Recognition of a RelE/ParE family toxin by a nanobody

A surface that mixes hydrocarbon with charge makes two demands on a binder: to shield the nonpolar side chains from water, and to supply partners for any polar groups covered along with them. The site considered here, on a RelE/ParE family toxin from a type II toxin-antitoxin system of Sphingomonas, posed this problem across an exposed strand and the helices beside it.

Toxin sequence: MAIVSWSIAASVELQAIIDFIDLSDSPAADRLGRRLAAAARSLDTFPNRGCEIAPGIRQLSVVYPYLIRYRVAGDRFEILSVRHGARDEDG

Starting nanobody sequence: QVQLQESGGGLVQAGGSLRLSCAASGNTSGYKDKGWYRQAPGKEREFVAGIVNNVALVYADSVKGRFTISRDNAKNTVYLQMNSLKPEDTAVYYCAVGRRNTLFNPGALPYWGQGTQVTVSS

A model of the two together, with the target as the first chain:
Amino acid sequence: MAIVSWSIAASVELQAIIDFIDLSDSPAADRLGRRLAAAARSLDTFPNRGCEIAPGIRQLSVVYPYLIRYRVAGDRFEILSVRHGARDEDG
Amino acid sequence: QVQLQESGGGLVQAGGSLRLSCAASGNTSGYKDKGWYRQAPGKEREFVAGIVNNVALVYADSVKGRFTISRDNAKNTVYLQMNSLKPEDTAVYYCAVGRRNTLFNPGALPYWGQGTQVTVSS
């Protein structure tokens, strides 16, 4: 059974996204948080769901317009970032 | 108001396991950040593991791969499964809950448990 965890940075990004929407629409902010978390949890069952964007780094784009980047380390999945696609610079 | 009670601490040999529980009572609605912290003698309290916004599981680097945080919403209880324990894990472990944006600013966390001692002997 795989374990999905979030880096501190990714958790802060998640909170910032949710807080921004919460200013005007608290139910929508709550729904978005649950959708992002569900997408991350799906990696337990579908580890290759995301697209490889660099060696060992994959990206989920299933919660438009947000991008979730993650790394697989053995039986663990670590969410490295969650960002709005229009503001994300992949360098 | 929220009241927190930790349990499950104790003495264990290195390599062993313990499971801590943090039972919450009172009105827990709206408290989406839940965390475990620890404080060894002479050291500052440090973050161990947490649940951010009820959904994201986060771990300090020193415990990744060894500790697992989980929850049972029906029991209003947060757990910390501690495996492969090391003497460096010896500390009083505290649980805390707060609203959003509080886990990494523990001075802003309004509700803390009393703490439970974990001692890991070599």

All structures and effects on binding were computed, and none was measured. Residues are numbered sequentially along each chain, without an antibody numbering scheme.

At the start, the nanobody's CDR2 loop lay along the toxin's strand, with a backbone hydrogen bond from its Leu57 to toxin Trp6. Nanobody Lys32 formed a salt bridge with toxin Asp30, Lys64 with toxin Glu78, and Arg100 with toxin Asp19 and Asp22. A script chose the changes, all in the nanobody. Each mutant was built on and compared with the template, meaning the best design up to that point.

1. Asn53 in CDR2, which packed against Ile18 on a toxin helix, was changed to Leu. The mutant scored above the starting design and became the template. Leu53 reached toxin Leu14 and Gln15 as well as Ile18, and the nanobody's Asn101 gained a backbone hydrogen bond to Gln15. Leucine is close to asparagine in size but has no amide to strip of water, which probably suited this largely nonpolar patch.

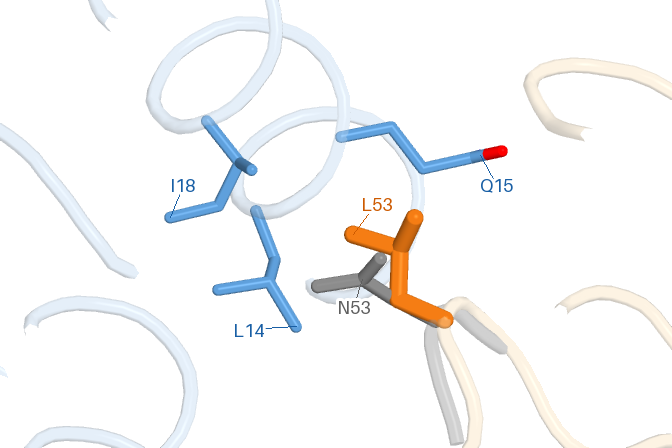
Asn53 to Leu beside toxin Leu14, Gln15 and Ile18, with the old side chain in gray, the new one in orange and the toxin's residues in blue. These views use one predicted model apiece and draw its polar contacts as dashes; a bond that most other predictions lack is treated as absent in the text.

2. Phe104 in CDR3, whose ring rested on toxin Ile8 and Val12, was changed to Ser. This mutant scored below the template. Serine made no lasting contact, and the same loop lost the salt bridge from Arg100 to toxin Asp22 and the hydrogen bond from Asn101 to toxin Asp19. The ring may have both covered the two aliphatic side chains and steadied the loop.

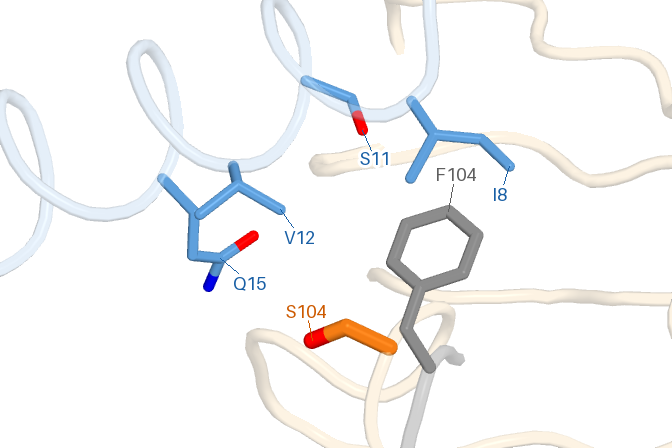
Phe104 to Ser, shown with toxin Ile8, Ser11, Val12 and Gln15.

3. Leu53 was changed to Ile and Phe104 to Met. The leucine had lain against toxin Leu14, Gln15 and Ile18, and the phenylalanine against Ile8 and Val12. Together the changes scored far below the template. Ile53 exchanged toxin Gln15 for Gly33, while Met104 kept only Ile8. A flexible chain may have covered less than the flat ring, though this mutant alone could not apportion the loss.

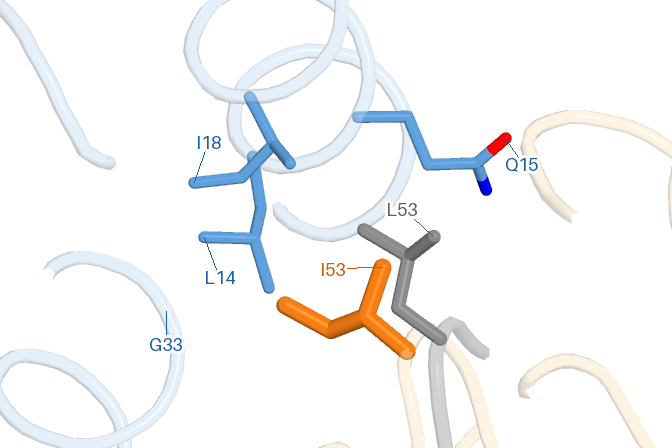
Leu53 to Ile, shown with toxin Leu14, Gln15, Ile18 and Gly33.

4. Tyr59 in CDR2, packed on Ser5 of the toxin's strand, was changed to Gln, and Phe104, over toxin Ile8 and Val12, to Trp. The result scored far below the template. Gln59 only grazed Ser5, Trp104 held Ile8 without Val12, and nanobody Asn101 lost its backbone hydrogen bond to toxin Gln15. The larger ring brought no wider coverage, but either change could have been responsible.

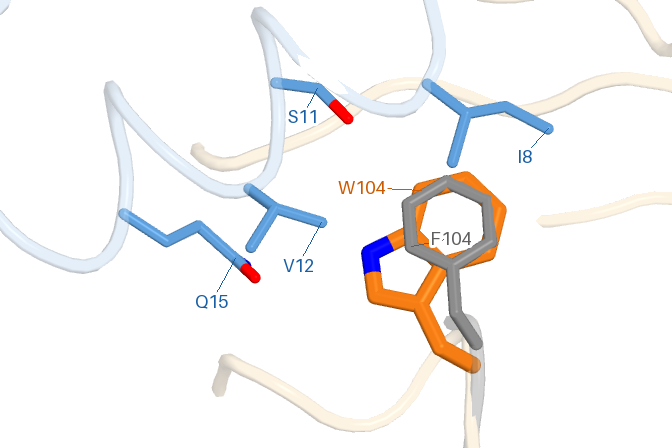
Phe104 to Trp, shown with toxin Ile8, Ser11, Val12 and Gln15.

5. Val58 in CDR2 was changed to Tyr and Asn101 in CDR3 to Ala. The valine had touched toxin Ile8, and the asparagine had hydrogen-bonded to toxin Gln15 and Asp19. The double mutant scored far below the template. The model could not place it on the toxin with confidence, so no new contacts could be read. Crowding by tyrosine near the paired strands was one possible, unconfirmed cause.

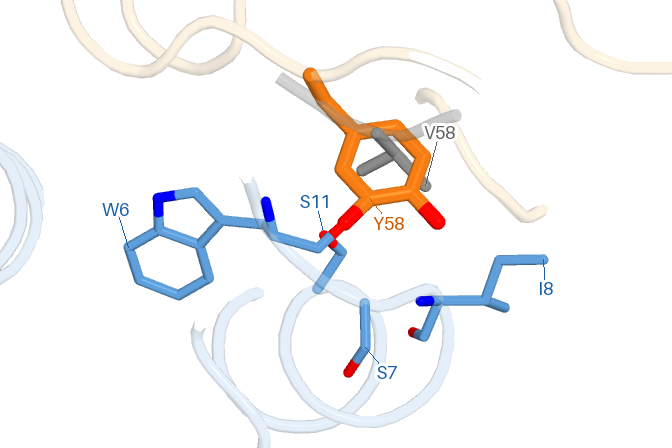
Val58 to Tyr, shown with toxin Trp6, Ser7, Ile8 and Ser11.

6. Asp33 in CDR1, which brushed toxin Gln15, was changed to Gly, and Tyr59, on toxin Ser5, to Phe. The pair scored below the template. Phe59 still packed on Ser5, but Gly33 had no stable contact, and nanobody Val52 and Leu53 parted from toxin Ser11 and Gln15, respectively. Glycine may have loosened the neighboring loops, although a cost from removing the tyrosine hydroxyl could not be excluded.

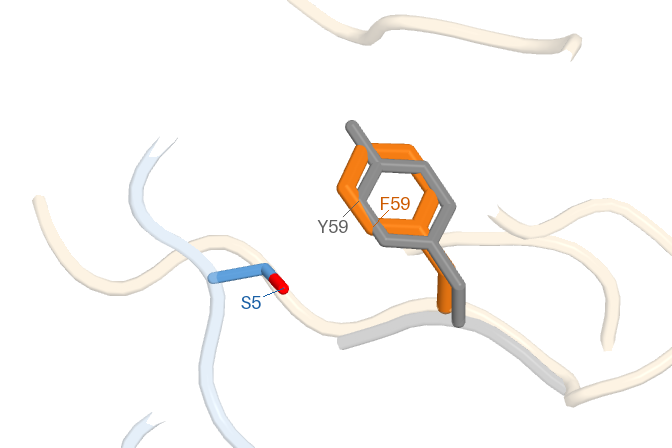
Tyr59 to Phe, shown with toxin Ser5.

7. Val55 in CDR2, touching toxin Ala37, was changed to Phe, and Phe104, on toxin Ile8 and Val12, to Tyr. This combination scored above the template and replaced it. Phe55 spanned toxin Trp6, Leu14 and Ala37, bridging the strand and helices. Tyr104 kept both nonpolar contacts and added a hydrogen bond to toxin Ser11, while nanobody Val52 lost its packing on that serine. Broader nonpolar cover and a well-placed hydroxyl were both plausible gains, but their shares were unresolved.

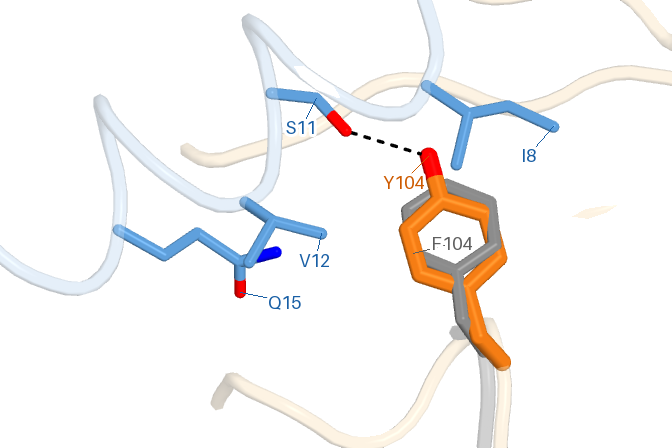
Phe104 to Tyr, shown with toxin Ile8, Ser11, Val12 and Gln15.

8. Asp33, at the margin of toxin Gln15, was changed to Leu, and Phe55, across toxin Trp6, Leu14 and Ala37, back to Val. The mutant scored far below the template. Leu33 found no steady partner and Val55 reached only Ala37. Nanobody Val52 also left toxin Gln15, and Arg100 lost its salt bridges to toxin Asp19 and Asp22. Uncovering the nonpolar patch probably contributed, and leucine may have been ill suited to the polar surroundings of position 33.

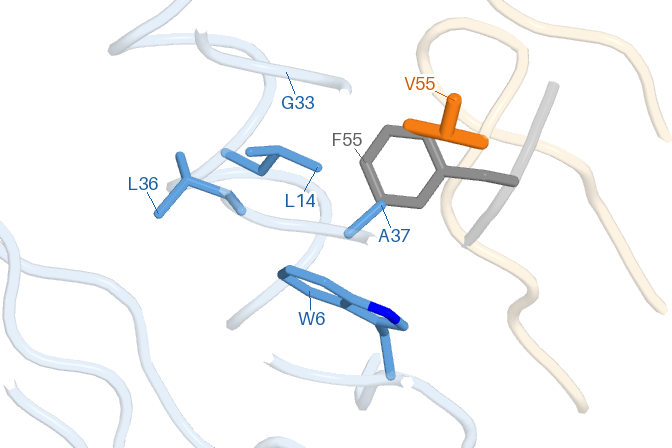
Phe55 to Val, shown with toxin Trp6, Leu14, Gly33, Leu36 and Ala37.

9. Tyr104, which covered toxin Ile8 and Val12 and hydrogen-bonded to Ser11, was changed to Lys. On its own, this change scored below the template. Lysine retained only Val12, and nanobody Asn101 lost its hydrogen bond to toxin Asp19. A slender, charged chain was evidently a poor substitute for a broad ring over these uncharged residues.

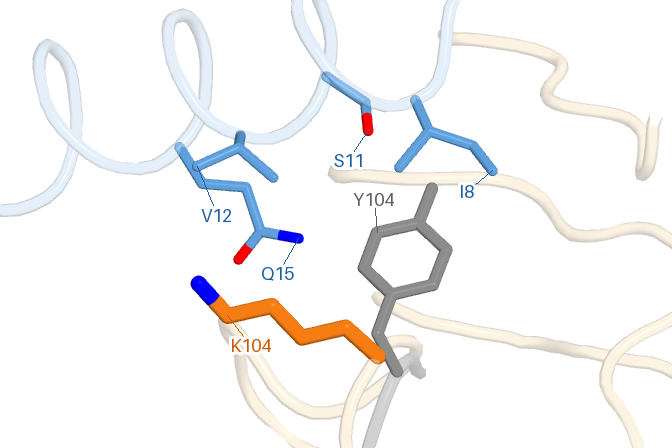
Tyr104 to Lys, shown with toxin Ile8, Ser11, Val12 and Gln15.

10. Phe55 was changed to Asn and Tyr104 to Val. The first ring had met toxin Trp6, Leu14 and Ala37, and the second Ile8, Ser11 and Val12. With both replaced, the design scored far below the template. Asn55 touched only Ala37, and Val104 scarcely reached toxin Val12 and Gln15. Both seemed too short for the surfaces the rings had covered.

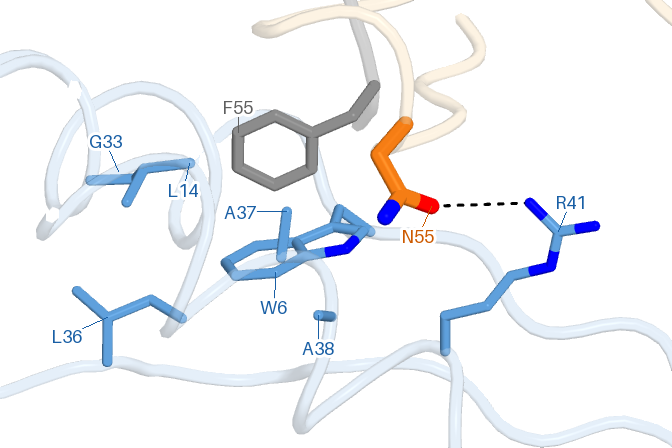
Phe55 to Asn, shown with toxin residues including Trp6, Leu14, Ala37 and Arg41.

11. Asp33, in slight contact with toxin Gln15, was changed to Asn, and Val58, against toxin Ile8, to Thr. The mutant scored above the template, and both changes were carried forward. Asn33 hydrogen-bonded to Gln15, and Thr58 packed on toxin Trp6. In the nanobody, framework Phe47 now met toxin Ile8 and Val52 regained Ser11, while Asn101 gave up Gln15 and Asp19. Both changes preserved shape while altering polarity. Removing a negative charge near an acidic helix may have helped, but neither change was tested alone.

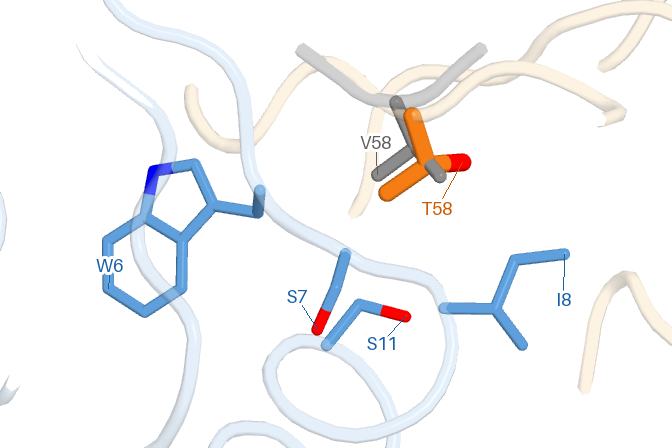
Val58 to Thr, shown with toxin Trp6, Ser7, Ile8 and Ser11.

12. Phe55, by then resting on toxin Trp6, Leu14, Gly33 and Ala37, was changed to Gly, and Tyr59, on toxin Ser5, to Asn. These changes scored far below the template. Gly55 made only glancing contact with toxin Arg41, as did Asn59 with Trp6 and Ile8. Nanobody Thr58 gained a hydrogen bond to the backbone of Trp6, but Asn33 lost its bond to toxin Gln15, and other contacts shifted. The new bond apparently could not repay the packing of two rings.

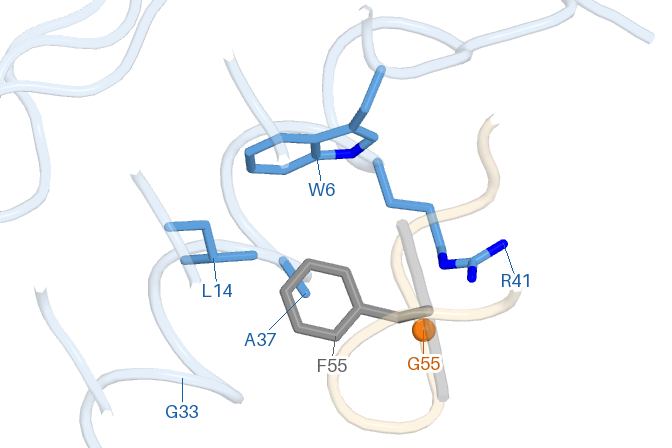
Phe55 to Gly, shown with toxin Trp6, Leu14, Gly33, Ala37 and Arg41.

13. Leu53, against toxin Leu14, Gln15 and Ile18, was returned to Asn, and Tyr59, against toxin Ser5, was changed to Arg. The resulting design scored far below the template. Asn53 kept only Ile18, and Arg59 left Ser5 and just skimmed toxin Ile8. Contacts gained by nanobody Val52, Phe55 and Thr58 did not compensate. The reversal at 53 agreed with the first mutant, and losing the ring at 59 may have added to the cost.

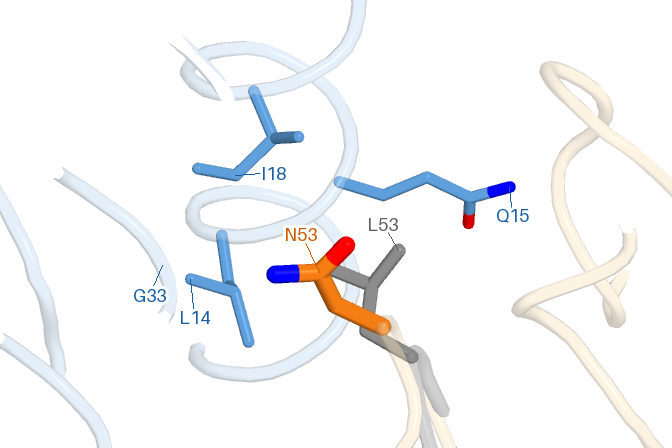
Leu53 to Asn, shown with toxin Leu14, Gln15, Ile18 and Gly33.

14. Leu53, on the same three helix residues, was changed to Ser, and Gly107 in CDR3, which had no regular contact with the toxin, also to Ser. The mutant scored about level with the template, which was retained. Ser53 touched only toxin Leu14, and Ser107 remained out of contact. Nanobody Lys32 gained a salt bridge to toxin Asp22, Phe55 reached Leu36, and Arg100 made a backbone hydrogen bond to Gln15, while Asn33 lost its bond to Gln15 and Phe47 left Ile8. These rearrangements may have offset the smaller side chain, so a large nonpolar residue at 53 was not indispensable.

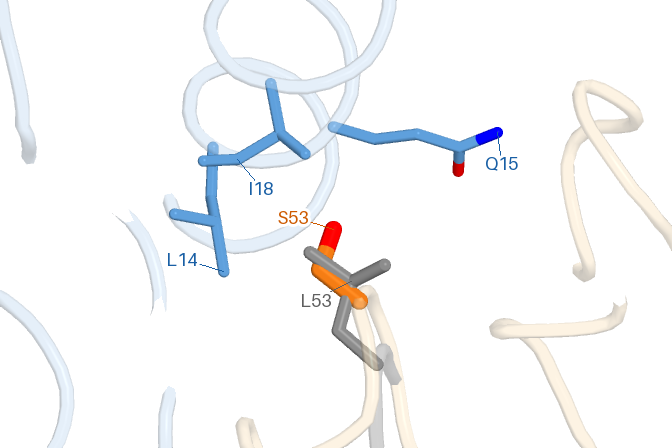
Leu53 to Ser, shown with toxin Leu14, Gln15 and Ile18.

15. Leu57 in CDR2, paired through its backbone with toxin Trp6, was changed to Ser, and Tyr104, on toxin Ile8, Ser11 and Val12, to Ile. This design scored below the template. Ser57 preserved the pairing, as a main-chain bond allows, but Ile104 held only Ile8. Nanobody Thr58 traded its packing on Trp6 for contact with Ser11 and hydrogen bonds to the backbone of Trp6 and Ile8. The missing tyrosine was the likelier cause, given the other replacements at 104.

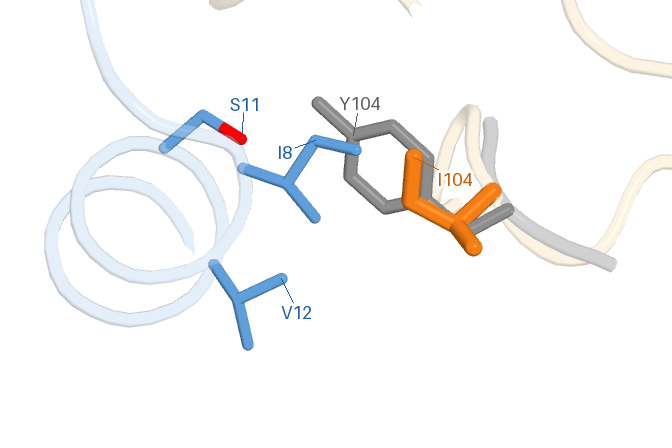
Tyr104 to Ile, shown with toxin Ile8, Ser11 and Val12.

16. Leu53, packed on toxin Leu14, Gln15 and Ile18, was changed to Ile with no accompanying change. It scored about the same as the template, which again stood. Ile53 kept all three contacts. Nanobody Asn33 and Val52 released toxin Gln15, while Arg100 gained a backbone hydrogen bond to it, Lys32 paired with Asp19, and Phe55 reached Leu36. The two isomers seemed interchangeable here, which pointed to Met104 as the main liability in mutant 3, although the templates differed.

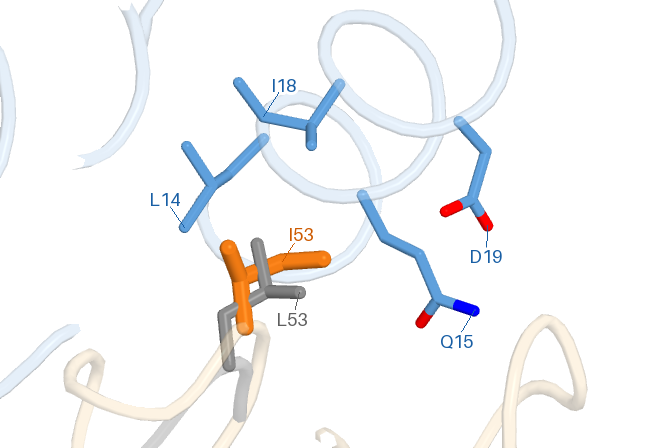
Leu53 to Ile, shown with toxin Leu14, Gln15, Ile18 and Asp19.

The best design was mutant 11, which carried Asp33 to Asn, Asn53 to Leu, Val55 to Phe, Val58 to Thr and Phe104 to Tyr. It scored far above the starting nanobody, and its interface was predicted with confidence.

Final nanobody sequence: QVQLQESGGGLVQAGGSLRLSCAASGNTSGYKNKGWYRQAPGKEREFVAGIVLNFALTYADSVKGRFTISRDNAKNTVYLQMNSLKPEDTAVYYCAVGRRNTLYNPGALPYWGQGTQVTVSS

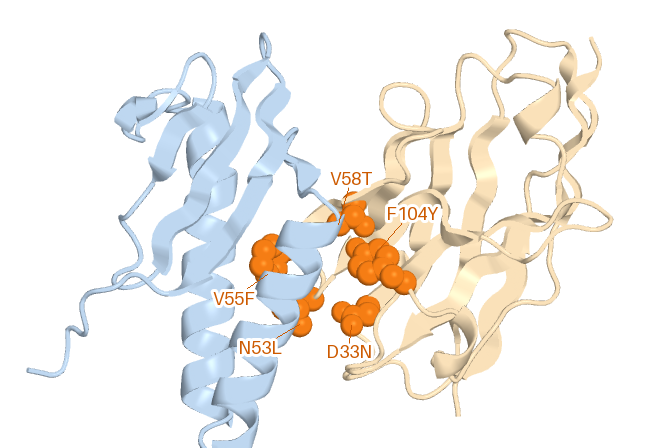
The final complex, with the toxin in pale blue, the nanobody in pale orange and the side chains that differ from the start as orange spheres.

The predictions favored a binder with two aromatic anchors: Phe55 across toxin Trp6, Leu14, Gly33 and Ala37, and Tyr104 over toxin Ile8 and Val12, hydrogen-bonded to Ser11. Between them, position 53 was more tolerant, with Leu or Ile covering toxin Leu14, Gln15 and Ile18, and Ser acceptable in one pairing. Along the strand, the favored design kept the backbone bond from position 57 to toxin Trp6, a compact Thr58 and Tyr59 on toxin Ser5. At the polar rim it placed a neutral Asn33 against toxin Gln15, and retained Lys32, Lys64 and Arg100, never varied, opposite the toxin's carboxylates.

The predictions argued most directly against Ser or Lys at 104 and Asn at 53. On the weaker evidence of paired changes, they also disfavored small residues at 55, aliphatic residues or Trp at 104, Gly or Leu at 33, replacement of Tyr59, and Tyr58 combined with Ala101.